Side-chain preferences of a minibinder against a bacterial IPExxxVDY family protein

A tryptophan, sharing a helix with a tyrosine and an arginine, was the most distinctive residue of the site studied on this bacterial IPExxxVDY family protein. The binder was a helical design of 80 residues. All structures and outcomes were predicted by computation, and none was measured.

Target sequence: MSKFSLELEEDFDFYMLGICSHVKDYRLCWELNQNLEIKLTKNSDLEIVSQGETKLYSFNCDEDDNKANDYYLISNKSPQGYLVPEEKKCDYFLVIKGPLSEDEEKAILATINESKNVLTSYPIEASELKSKNNLIF

Starting binder: SKKIIKELKDIVDLMEELVEDQDDVKDIIEEMKENLKKGKEKKSIKAQKSFIDMLFNVPFSPEKKKKVKELEKLIKKYEN

Predicted complex (target, then binder):
């Protein structure tokens, strides 16, 4: 491990979807796991510390070294506020790291939009978000 | 077999009682009941195992968490 962190470049090269859904994270994970054939599992909350305040967001992950992609389902809302306030209409974000073709992105979006308990979903360009630094994990 | 299907139905009934306060998962219970009516043994075992894995992430009371562990034991005998 380096003695200091080299943060010369923020890497936002991932596919990100905003998801509008009224259900709890465990129910949405069930839906996504079945429809995308992935294994989102509850992890420690994503912790954001700002101005002395700690904000916790639910964090479900599928990280498998034998697969090309990692999947993260993150809540946008907590009692302490929004993870990404400029996207207040989203209840959750799905972040997919690793290589995806444009056709794969479209197929994933279509599958999620057709999923039970998903009201709507849409792609988000993370690099253009004001709050993009909250998406470094 | 008919014995396994009956045992799986009993497990779903226990799941239904356990999740009485979780309205957003009751559609999964109904789907599992339909698969069992159709005799889809292997599909039902897979679905019940996945459902139990999800239940460990539900913020249940300590009493209900014990019931999730008992459900896991009940389905475990269908592992190869």

Binder helices 2 and 3 lay against these three target residues, W30, Y26 and R27, and reached target loops bearing V23, K24, K42 and K116. Every swap was made in the binder, and each variant was compared with the parent sequence, meaning the best design at that point.

Variant 1. Q22L replaced a loop glutamine that grazed target Y26, and N57D a helix 3 asparagine resting against target K42. The pair was computed to be favorable and was carried forward. L22 still only grazed Y26, while D57 added a hydrogen bond to the K42 backbone. A negative charge beside that lysine may have helped, although neither swap was tested alone.

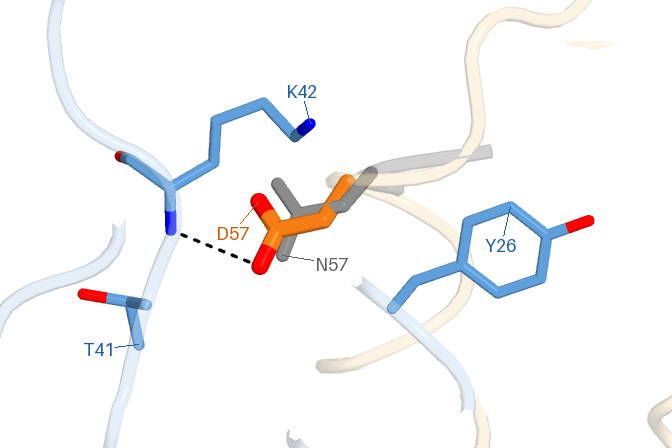
N57D near target Y26, T41 and K42, with the old side chain gray, the new one orange and target residues blue. Throughout, dashed lines are the polar contacts of just the one model drawn; the description keeps to bonds found in a majority of the models.

Variant 2. I28V shortened a helix 2 residue touching target R27 and W30, Q48M changed a helix 3 position without steady target contact, and D57N restored asparagine beside target K42. Expected to be a weaker binder, the variant was dropped. V28 kept W30 but lost R27, while N57 retained the backbone hydrogen bond. Binder S50 and F51 stopped packing against W30, with S50 hydrogen bonding to it instead. Shorter reach at 28 or lost charge at 57 could have been responsible.

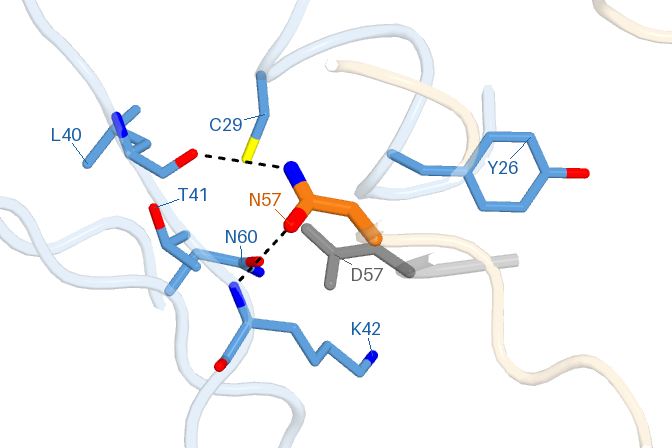
D57N beside target Y26, T41 and K42.

Variant 3. L22V and V58I altered loop residues near target Y26, and I28D put an acid where isoleucine met target R27 and W30. This combination was computed to be strongly unfavorable. No reliable binding arrangement emerged, perhaps because burying a carboxylate against tryptophan is costly, even near an arginine.

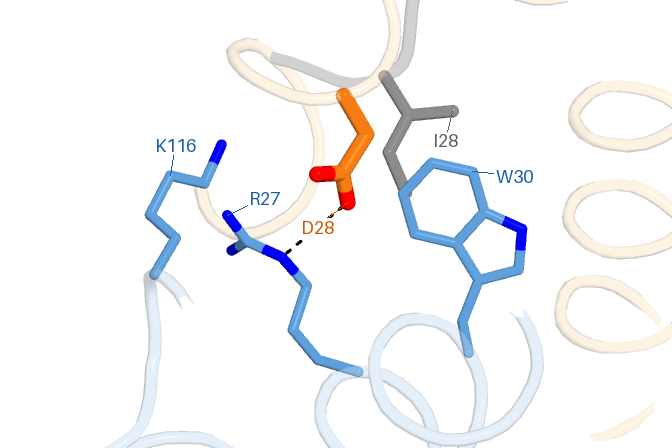
I28D with target R27, W30 and K116.

Variant 4. D27E lengthened the helix 2 acid paired with target R27 and K116. In helix 3, F51L changed a contact with target W30, and D53E a residue brushing target K39. The result was expected to be a much weaker binder. Yet E27 kept both salt bridges, L51 still met W30, and E53 gained a salt bridge to K39, so the contacts did not explain the loss.

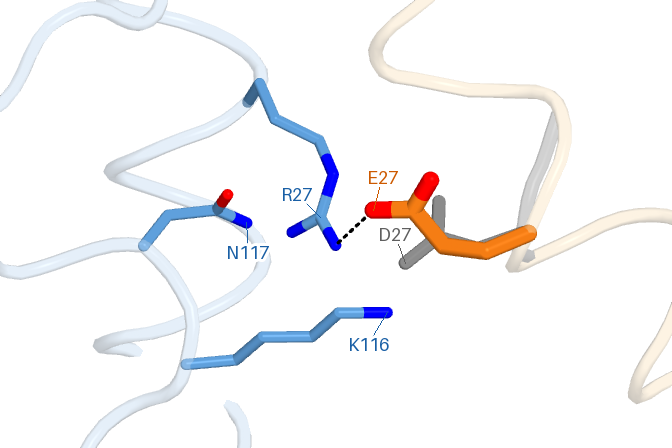
D27E among target R27, K116 and N117.

Variant 5. L22F enlarged the loop residue grazing target Y26, while M54A trimmed a helix 3 methionine spanning target Y26 and W30. Together they were computed to be highly unfavorable. The binder could not be placed with confidence, plausibly because alanine left a gap between the two rings.

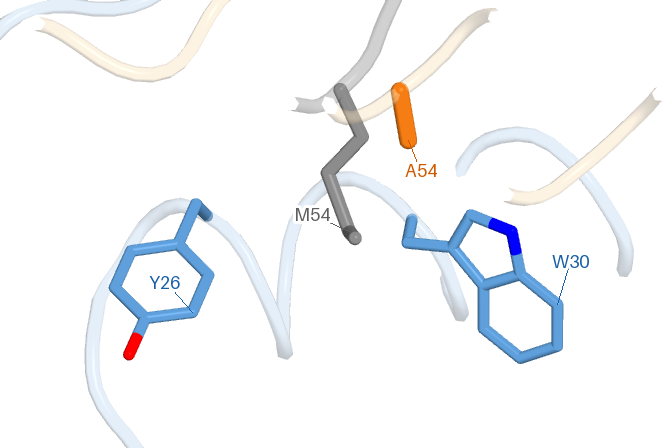
M54A beside target Y26 and W30.

Variant 6. A47F enlarged a helix 3 alanine that scarcely reached target W30, while M15A in helix 1 and I52V in helix 3 changed residues without steady target contact. The variant was expected to be a stronger binder and became the parent sequence. F47 packed against W30, and the other two stayed off the interface. Aromatic packing was the likeliest explanation, though it was not isolated.

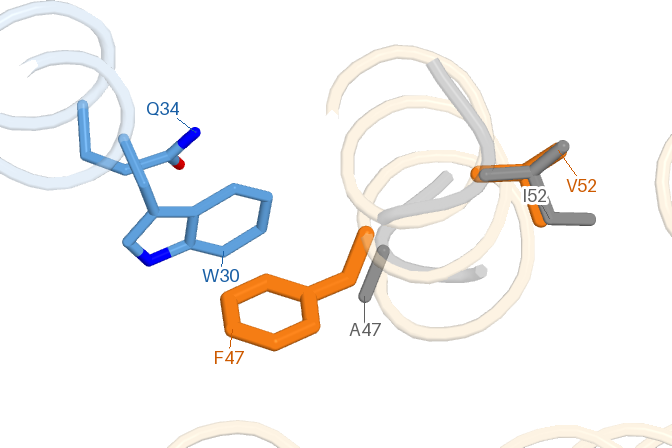
A47F and I52V with target W30 and Q34.

Variant 7. D24L replaced a helix 2 aspartate lying against target V23 and R27, while I28W and S50I enlarged two neighbors of target W30. The set was computed to be very unfavorable, and no dependable complex was obtained. Crowding around W30 or loss of the acid near R27 may have been to blame.

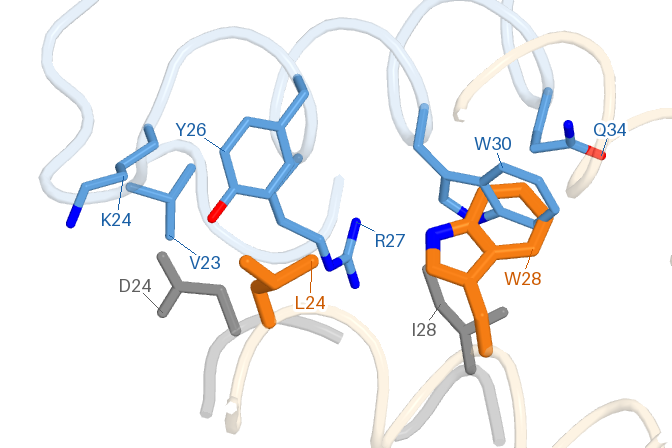
D24L and I28W overlaid on the parent's pose, near target V23, K24, R27 and W30.

Variant 8. I28L reshaped the side chain touching target R27 and W30, alongside K9E in helix 1 and Q48M, both off the interface. These swaps were computed to be favorable, and all entered the parent sequence. L28 kept both partners, while E9 and M48 made no steady contact. Binder S50 and F51 changed their contacts as in variant 2, so neither that shift nor Q48M alone accounted for the gain. Leucine may have fitted better, although K9E could have contributed.

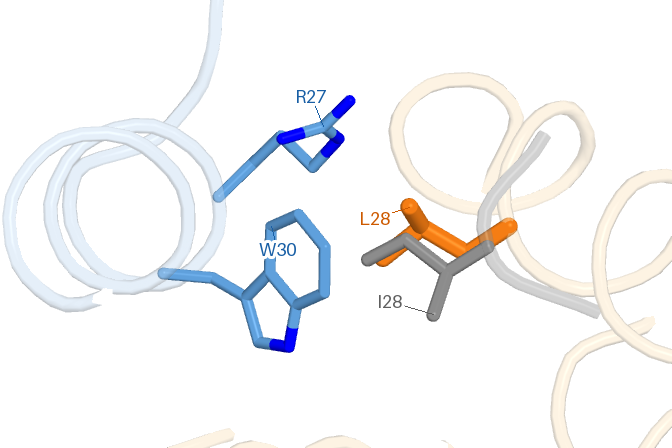
I28L against target R27 and W30.

Variant 9. L22S changed the loop near target Y26, D24E lengthened the acid contacting target V23, K24 and R27, and F47K replaced the ring on target W30. A much weaker binder was expected, and its position was uncertain. Lysine probably replaced the ring poorly, and glutamate may have overshot the hydrogen bond to the K24 backbone.

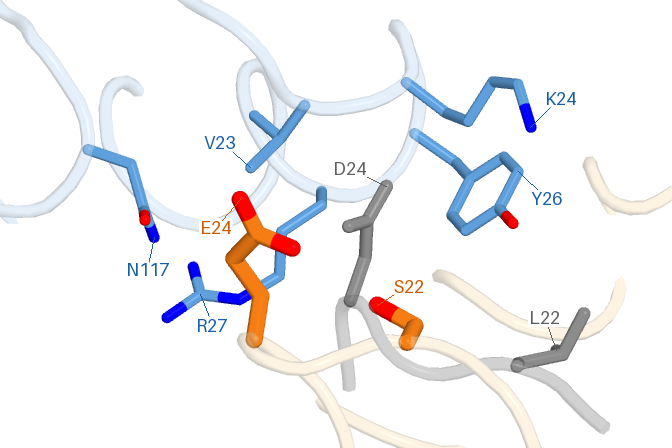
D24E and L22S overlaid on the parent's pose, near target V23, K24, Y26 and R27.

Variant 10. L28Y added a ring where leucine met target R27 and W30, and F47L removed one from beside W30. The exchange was computed to be strongly unfavorable. It yielded no trustworthy pose, suggesting that the aliphatic and aromatic positions were not interchangeable.

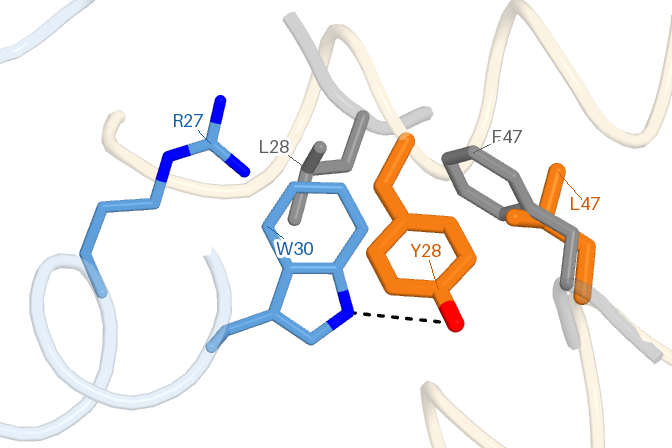
L28Y and F47L with target R27 and W30.

Variant 11. F47V, S50V and F51M altered helix 3 residues that respectively packed against, hydrogen bonded to and grazed target W30. This design was expected to be a far weaker binder. Its contacts were unresolved, but valine offers neither a ring nor a hydroxyl, and both losses may have mattered.

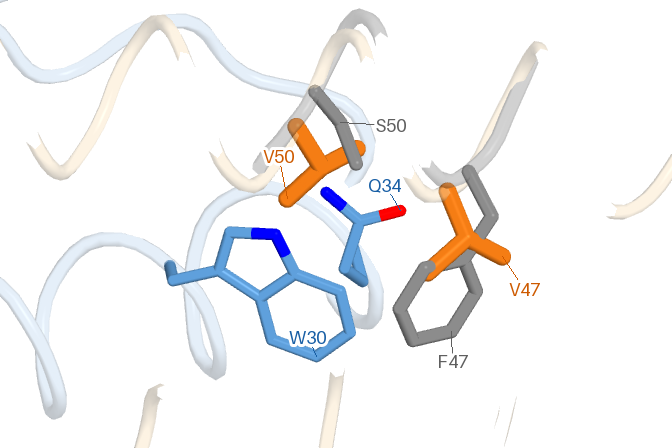
S50V and F47V overlaid on the parent's pose, beside target W30 and Q34.

Variant 12. D24V removed the acid bonded to the target K24 backbone, while L28F and M54W enlarged two residues touching target W30. The three were computed to be highly unfavorable. No convincing arrangement was found, possibly because the rings overfilled the interface and valine could not supply the side-chain hydrogen bond.

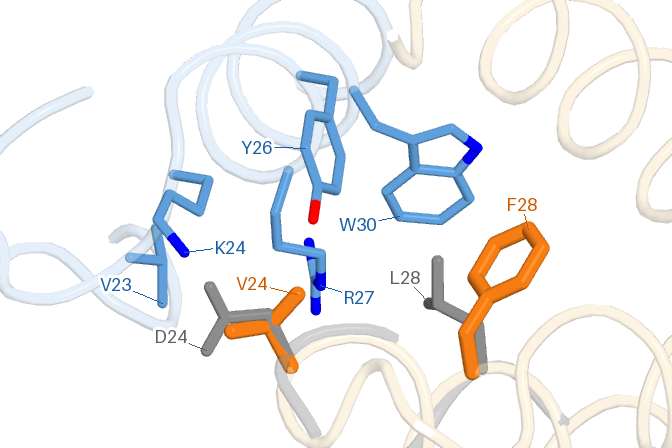
D24V and L28F overlaid on the parent's pose, near target V23, K24, R27 and W30.

Variant 13. S50Y replaced the serine bonded to target W30, D57W the acid against target T41 and K42, and V58P the loop valine on target Y26. The variant was expected to be a much weaker binder and could not be reliably positioned. Added bulk, lost charge and a constrained loop were all plausible causes.

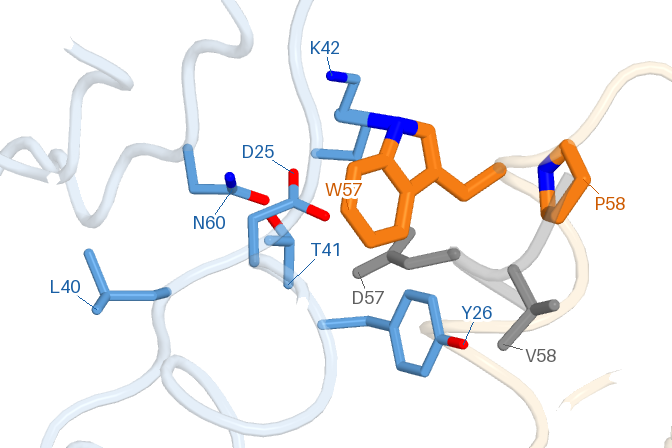
D57W and V58P near target Y26, T41 and K42.

Variant 14. L22E and F47N introduced polar groups where leucine grazed target Y26 and phenylalanine covered target W30. They were computed to be very unfavorable. E22 had no steady contact, N47 only brushed target Q34, and binder D24 lost its packing against target V23 and R27 and its bond to target K24. Uncovering W30 may have loosened the wider interface, or E22 may have disturbed nearby D24.

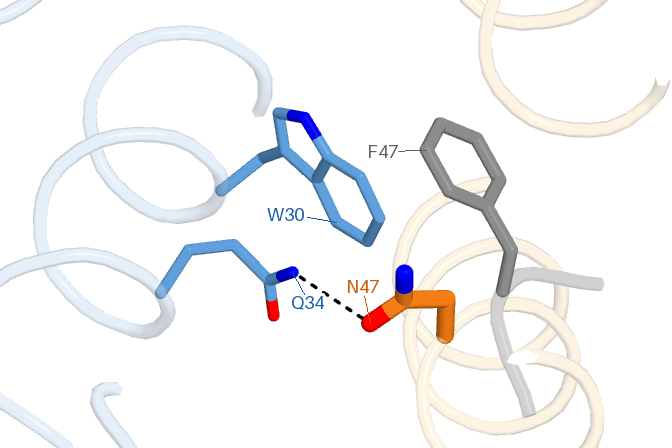
F47N with target W30 and Q34.

Variant 15. D27M removed the acid bridging target R27 and K116, while F47E and F51L replaced rings in close and marginal contact, respectively, with target W30. A far weaker binder was expected. The complex was poorly defined, conceivably because the salt bridges were forfeited and a charge faced the tryptophan.

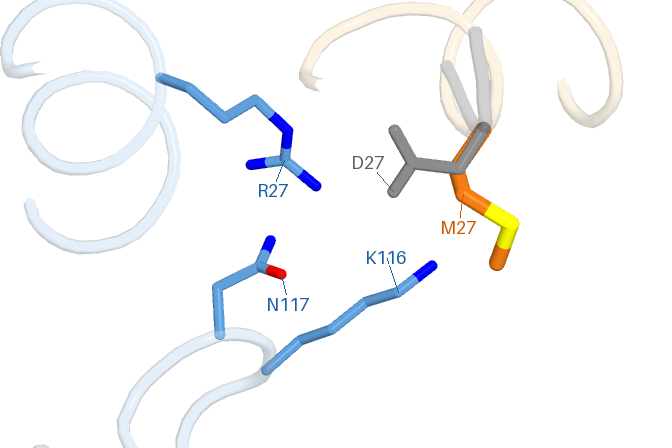
D27M overlaid on the parent's pose, near target R27, K116 and N117.

Variant 16. D24F and S50Y substituted rings for small polar residues bonded to the target K24 backbone and target W30. The pair was computed to be strongly unfavorable, with no reliable placement. One or both positions probably lacked room for a ring.

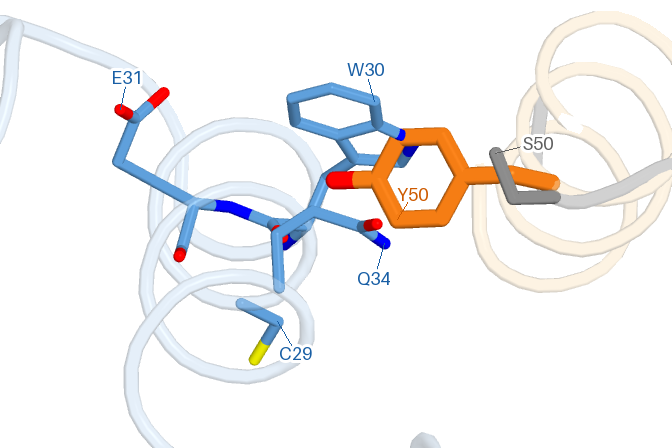
S50Y overlaid on the parent's pose, near target W30, E31 and Q34.

The best design was variant 8, which carried K9E, M15A, Q22L, I28L, A47F, Q48M, I52V and N57D and was expected to be a much stronger binder than the starting design.

Final binder: SKKIIKELEDIVDLAEELVEDLDDVKDLIEEMKENLKKGKEKKSIKFMKSFVDMLFDVPFSPEKKKKVKELEKLIKKYEN

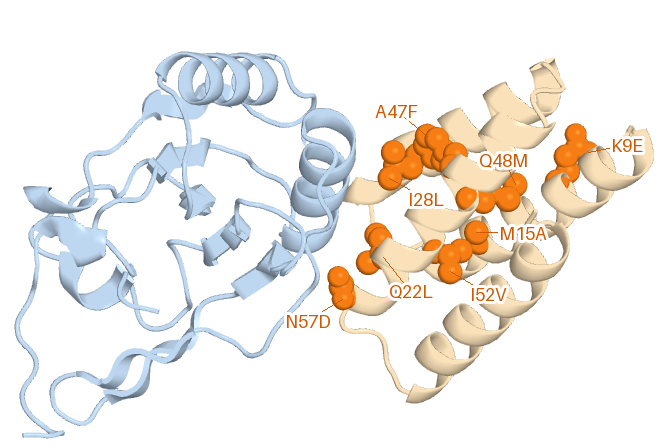
The final complex, with the target pale blue, the binder pale orange and side chains differing from the start as orange spheres.

Overall, the predictions favored surrounding target W30 with phenylalanine at binder position 47, leucine at 28, a hydrogen-bonding serine at 50 and methionine at 54. That methionine also met target Y26, as did binder V25, V58 and P59. Around this core they favored aspartates: at 24 for the target K24 backbone, at 27 for target R27 and K116, and at 57 beside target K42. They disfavored variants that removed the ring at 47, put charge or a ring at 28, enlarged 50, resized 54 or replaced those aspartates, even with glutamate. Because swaps always came in groups, each positional preference remained an inference.